Scientist: The target is a DUF1439 domain-containing protein from Xanthomonadaceae.

Its sequence is: MRTRRRFLVAALAGTATLALAGCETLNTVTGLLGNQINFTQPQLQRYLNQSFPREFDKLGGLVSATLTNPRLSIPSGDDRLRLDFDIGVSALGARDVSRGHFALASRLRYDPATRGLHLDNPEILSVDVPGSGSLMSGGTRQLVNTVLAEYARSEPVYRIDNDILQRLPASKRIGSTQIEDGRVVIHLQ

The starting design, a 91-residue minibinder, is: SIKSKLRILKMALNVLKDELEESDDEEEKEILKQGEKVVKQAMKTVIDPKGRKKLVKDVRKLLKMIQKNKDPKFKLLMYLFVFIIIYVLDN

Where does the binder sit?

Colleague: On a largely hydrophobic surface formed by several target strands, their loops, and a helix spanning G139 to Y151. All structures and binding effects here are computed, so they are plausible guesses rather than measurements.

Scientist: What does R60I+P72F+N91T do to the binder?

Colleague: It is predicted to be harmless, with no gain, so the start remains the running best. Isoleucine rests against target L62 as arginine did. F72 only grazes target V129, where proline sat closer, and T91 loses a faint contact with target R6.

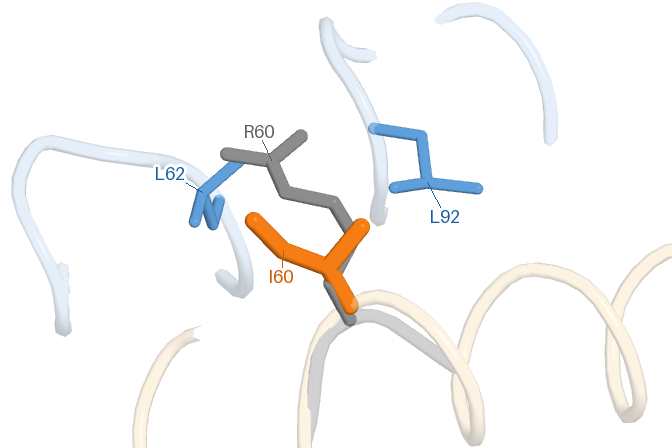
R60I near target L62 and L92, with the old side chain gray, the new one orange and target residues blue. In every panel, a dashed line is a polar contact in that particular model; only those that persist from model to model count as bonds in the text.

Scientist: And I8K+R52E+L63V?

Colleague: Also harmless in the prediction, and not kept. K8 adds a salt bridge to target E150, but the shorter valine gives up target L62 and L92, and E52 drifts off target L59. The gains and losses may cancel.

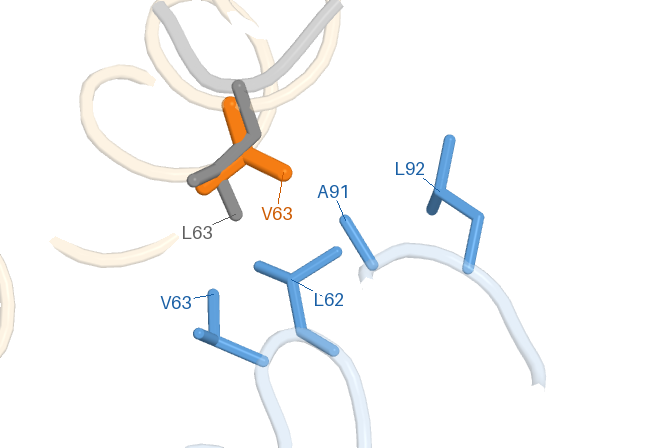
L63V among target L62, V63, A91 and L92.

Scientist: How does L63Y+K64R+Y87F fare?

Colleague: That candidate is predicted to be harmful. Y63 loses target L62, and R64 loosens the contact with target L92. F87 still meets target V147 and Y151, though it lacks tyrosine's hydroxyl. No single edit can be blamed.

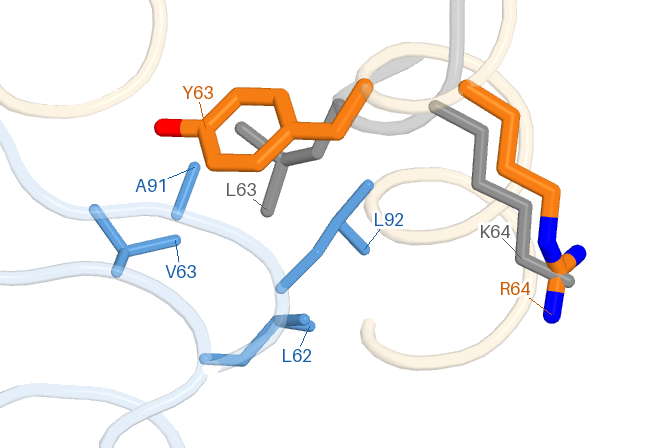
L63Y+K64R beside target L62, V63, A91 and L92.

Scientist: What about L76F?

Colleague: It is predicted to be helpful and becomes the running best. Leucine, on binder helix 4, reached target V127 and V129. Phenylalanine keeps both and adds target S98, R99, G100 and F102. Its broad ring probably covers this strand surface better, since glycine leaves room and F102 offers an aromatic neighbour.

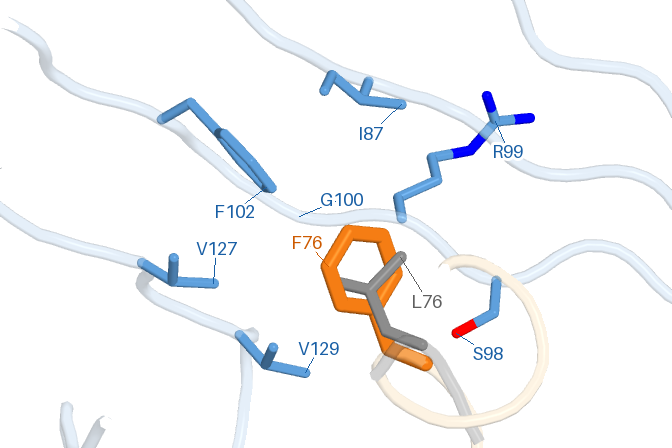
L76F with target S98, R99, G100, F102, V127 and V129.

Scientist: With F76 carried forward, what comes of R7H+Y87P+L89M?

Colleague: The prediction is harmful. H7 loses arginine's salt bridge to target E150, and P87 abandons target K58 and Y151. Proline may also distort binder helix 4. Position 89 has no lasting target contact either way.

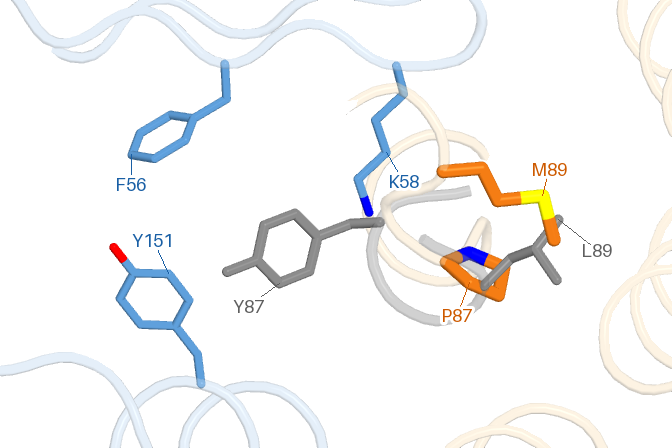
Y87P+L89M with target F56, K58 and Y151.

Scientist: And Q67L, on binder helix 3?

Colleague: It comes out as predicted harmless, and glutamine stays. Leucine retains target L92 and D96 and adds target R95, but the extra contact brings no evident advantage.

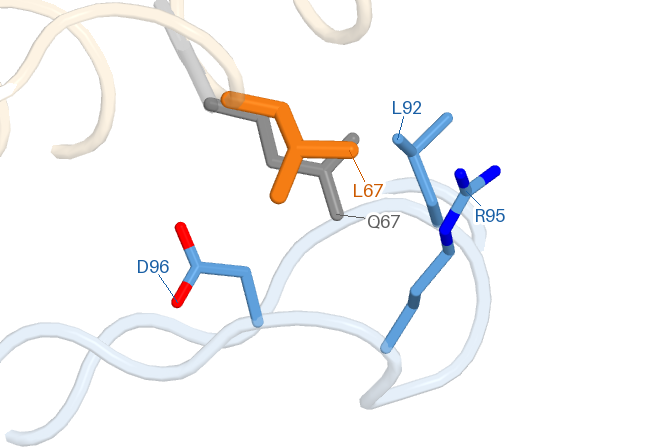
Q67L near target L92, R95 and D96.

Scientist: What happens with M11L+L63V+D90W?

Colleague: The set is predicted to be harmless, without improving anything. L11 covers target Q142, L143 and T146 just as methionine did, while valine again loses target L92. W90 exchanges a salt bridge with target K58 for nonpolar contact with target K58 and L59, possibly an even trade.

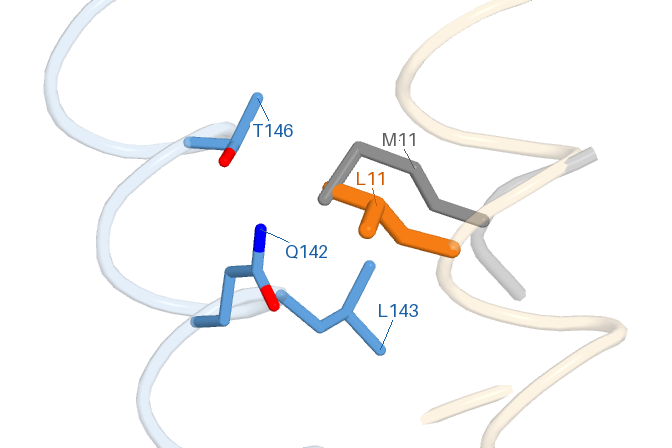
M11L against target Q142, L143 and T146.

Scientist: How about V15I+Q67E+F76L?

Colleague: This candidate is predicted to be very harmful. Returning to leucine loses target G100, F102 and V127. I15 leaves target G139 and T140 while picking up target F7, and E67 loses target D96 and only skims L92. Given L76F alone, removing the ring probably contributes, though the other edits may deepen the loss.

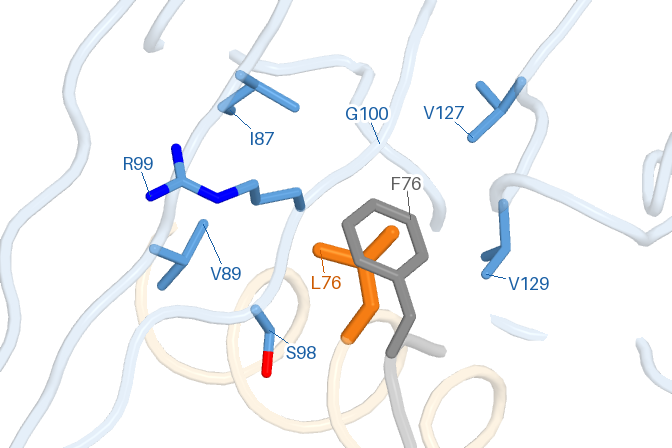
F76L with target S98, R99, G100, V127 and V129.

Scientist: What does Q67L+L80I+N91V give?

Colleague: A predicted harmless change, which is not carried forward. L67 trades target D96 for target A91 and A94, and V91 reaches target L59. I80 moves from target V89 and F102 to target L12. The hydrophobic contacts seem rearranged rather than improved.

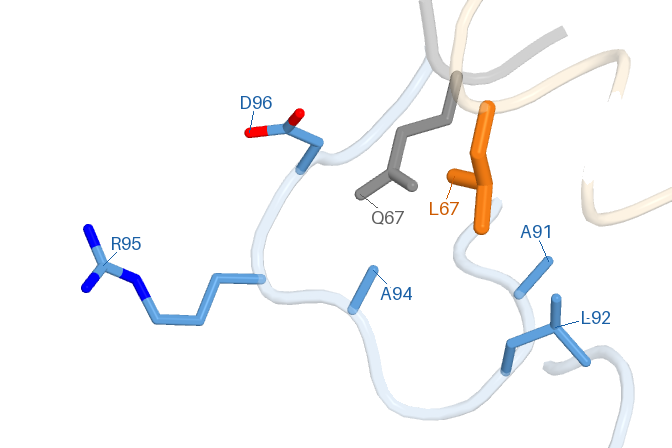
Q67L with target A91, L92, A94, R95 and D96.

Scientist: And F83Y, on binder helix 4?

Colleague: That edit is predicted to be harmful. Both rings contact target F56, K58, V63, S64 and A65, so the contacts don't explain it. Perhaps the added hydroxyl is partly buried without a hydrogen-bond partner.

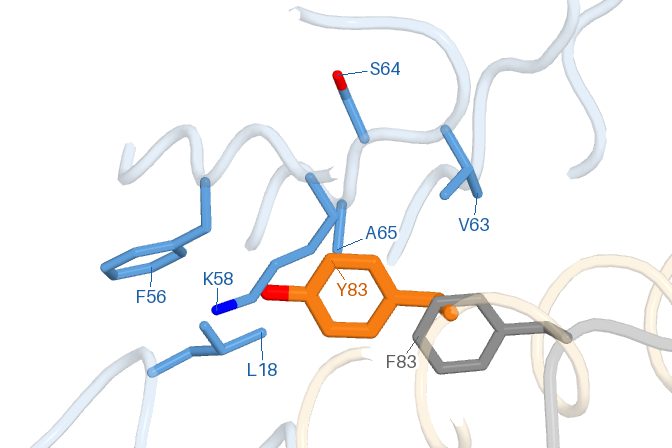
F83Y among target F56, K58, V63, S64 and A65.

Scientist: What about A12L+V59E+Y87D?

Colleague: Harmful, according to the prediction. L12 keeps alanine's contact with target L143, but E59 pulls away from target L59. D87 hydrogen-bonds to target Y151 yet loses target K58. Placing carboxylates beside hydrophobic side chains may cost more than that bond returns.

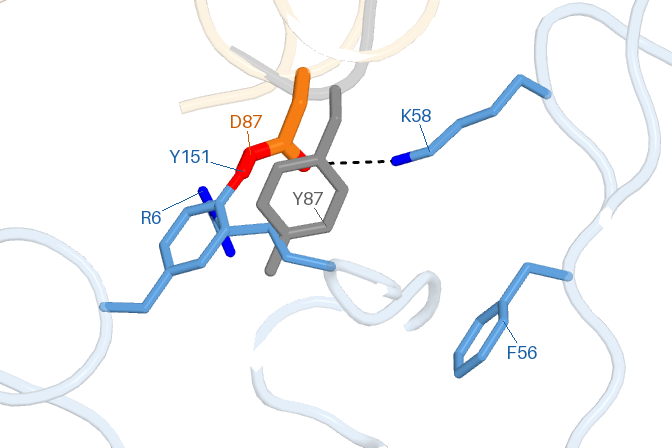
Y87D with target R6, F56, K58 and Y151.

Scientist: How does Y79L+F81I+I86G do?

Colleague: It is predicted to be helpful, making a new running best. All three side chains, on binder helix 4, shrink. L79 keeps target V89 but loses A91, S98 and a hydrogen bond to D96. I81 now only brushes target L143, as G86 does target K58 and L59.

Elsewhere, binder Q67 and K73 gain hydrogen bonds to the target backbone at A91 and S134, respectively, and binder I8 reaches target V147 as helix 1 loses contacts with target E150. Less bulk may let the binder settle differently, but the credit belongs to the set.

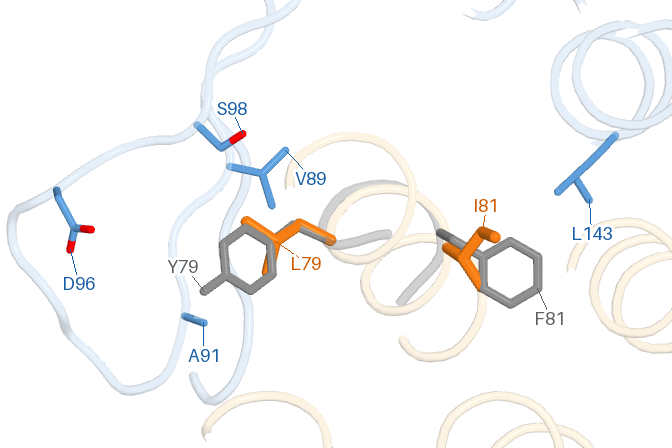
Y79L+F81I with target V89, A91, D96, S98 and L143.

Scientist: Building on that, what does R52Y+R60T+K64F do?

Colleague: The predicted effect is harmless, leaving the running best unchanged. Y52 and F64 firm up faint contacts with target L59 and L92, respectively, while position 60 stays at the fringe of target L62 and L92. Covering these loop leucines further appears to add little.

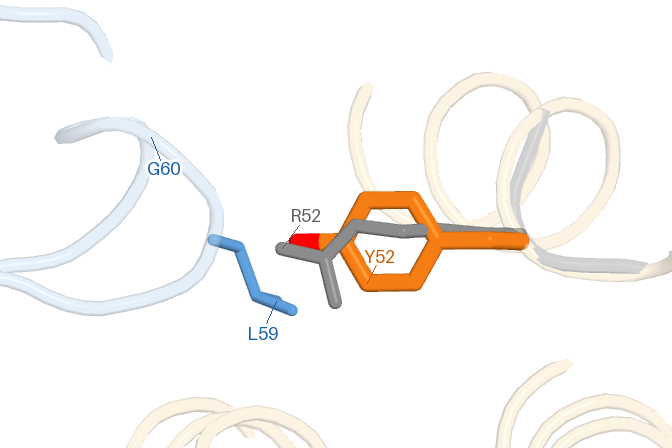
R52Y beside target L59 and G60.

Scientist: And S4A+V15K+L77F?

Colleague: That is predicted to be harmless too, and is set aside. K15 keeps target G139 and adds a hydrogen bond to the backbone of target S137. A4 remains marginal to target E150, and F77 leans on target L135 as leucine did.

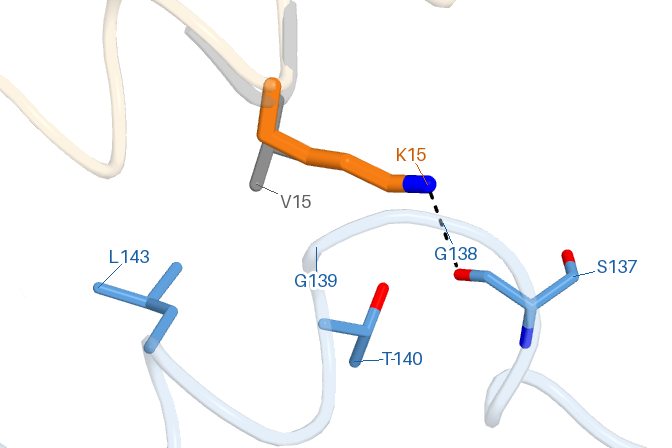
V15K near target S137, G138, G139, T140 and L143.

Scientist: What about the charge reversal K73E?

Colleague: It is predicted to be harmless, and lysine stays. Glutamate loses target S132 and the backbone hydrogen bond to target S134 but keeps L135, while the backbone of binder F76 gains a bond to target S98. Lysine's bond therefore looks dispensable or replaceable.

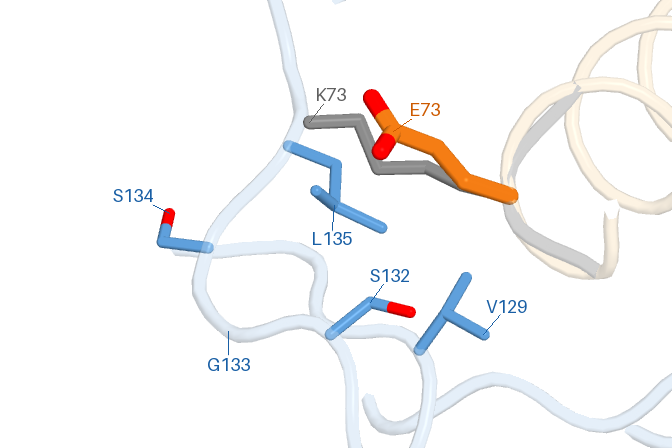
K73E with target V129, S132, G133, S134 and L135.

Scientist: How does R52Q+F76Y+Y87N compare?

Colleague: Harmless is the prediction, with no gain to keep. Y76 preserves the ring's contacts, adds target V89 and hydrogen-bonds to the backbone of target I87. N87 loses target V147 and Y151 but forms a hydrogen bond to target K58, and Q52 stays peripheral. These changes may offset one another.

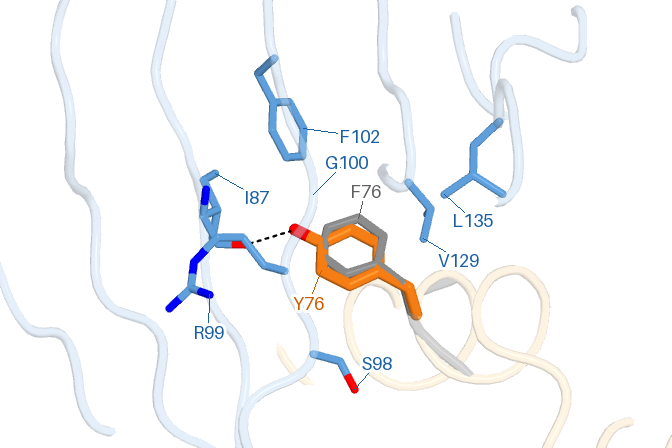
F76Y among target I87, S98, R99, G100, F102, V129 and L135.

Scientist: And Q67L in this background?

Colleague: Again it is predicted to be harmless and is not kept. A hydrogen bond to the backbone of target A91 gives way to hydrophobic contact with target L92 and V97, apparently of similar worth.

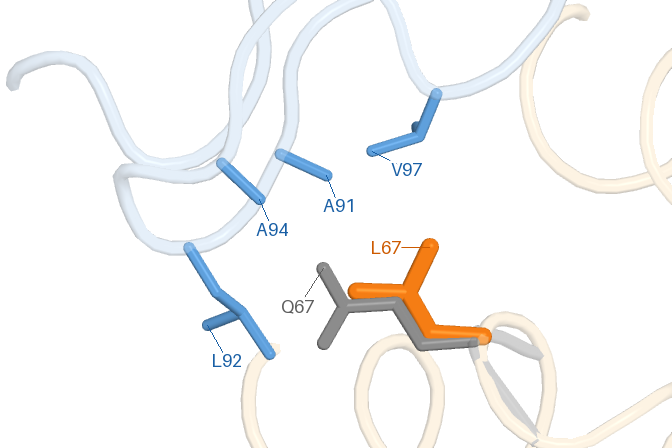
Q67L near target A91, L92, A94 and V97.

Scientist: Which design is best overall?

Colleague: The one carrying L76F+Y79L+F81I+I86G, which is predicted to be far better than the start and has a confidently modelled interface.

Its sequence is: SIKSKLRILKMALNVLKDELEESDDEEEKEILKQGEKVVKQAMKTVIDPKGRKKLVKDVRKLLKMIQKNKDPKFKFLMLLIVFIIGYVLDN

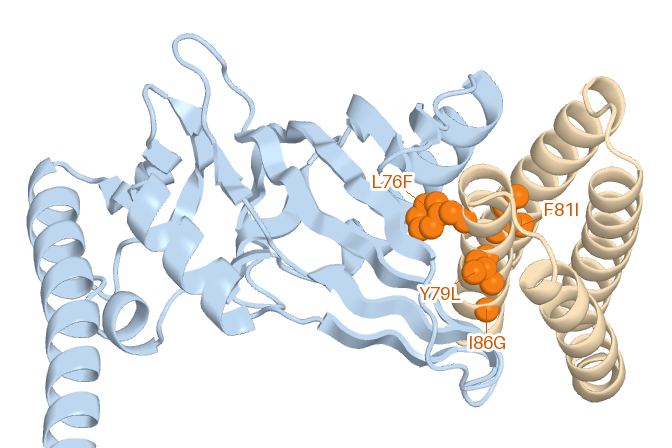
The final complex, with the target pale blue, the binder pale orange and side chains that differ from the start as orange spheres.

Scientist: So what does this target want from a binder?

Colleague: The predictions favor a mainly hydrophobic interface centred on binder helix 4. Position 76 does best with an aromatic ring over target G100, F102 and V129, either phenylalanine or, judging from one combined candidate, tyrosine. Position 83 prefers phenylalanine against target F56, V63 and A65. Smaller side chains at 79, 81 and 86 are favored as a group.

Binder Y87 spans target K58, V147 and Y151 and is sensible to keep, although its role is never isolated and asparagine is tolerated in one combination. Nonpolar binder residues 8, 11 and 12 cover the target helix, while 59 and 63 meet the target leucines L59, L62 and L92.

The predictions argue against leucine at 76 and tyrosine at 83 and, less certainly, against proline at 87 or acidic residues at 59 and 87. They tolerate variety at 52, 60 and 73, and leucine at 67, but an added contact or hydrogen bond does not by itself promise a better design.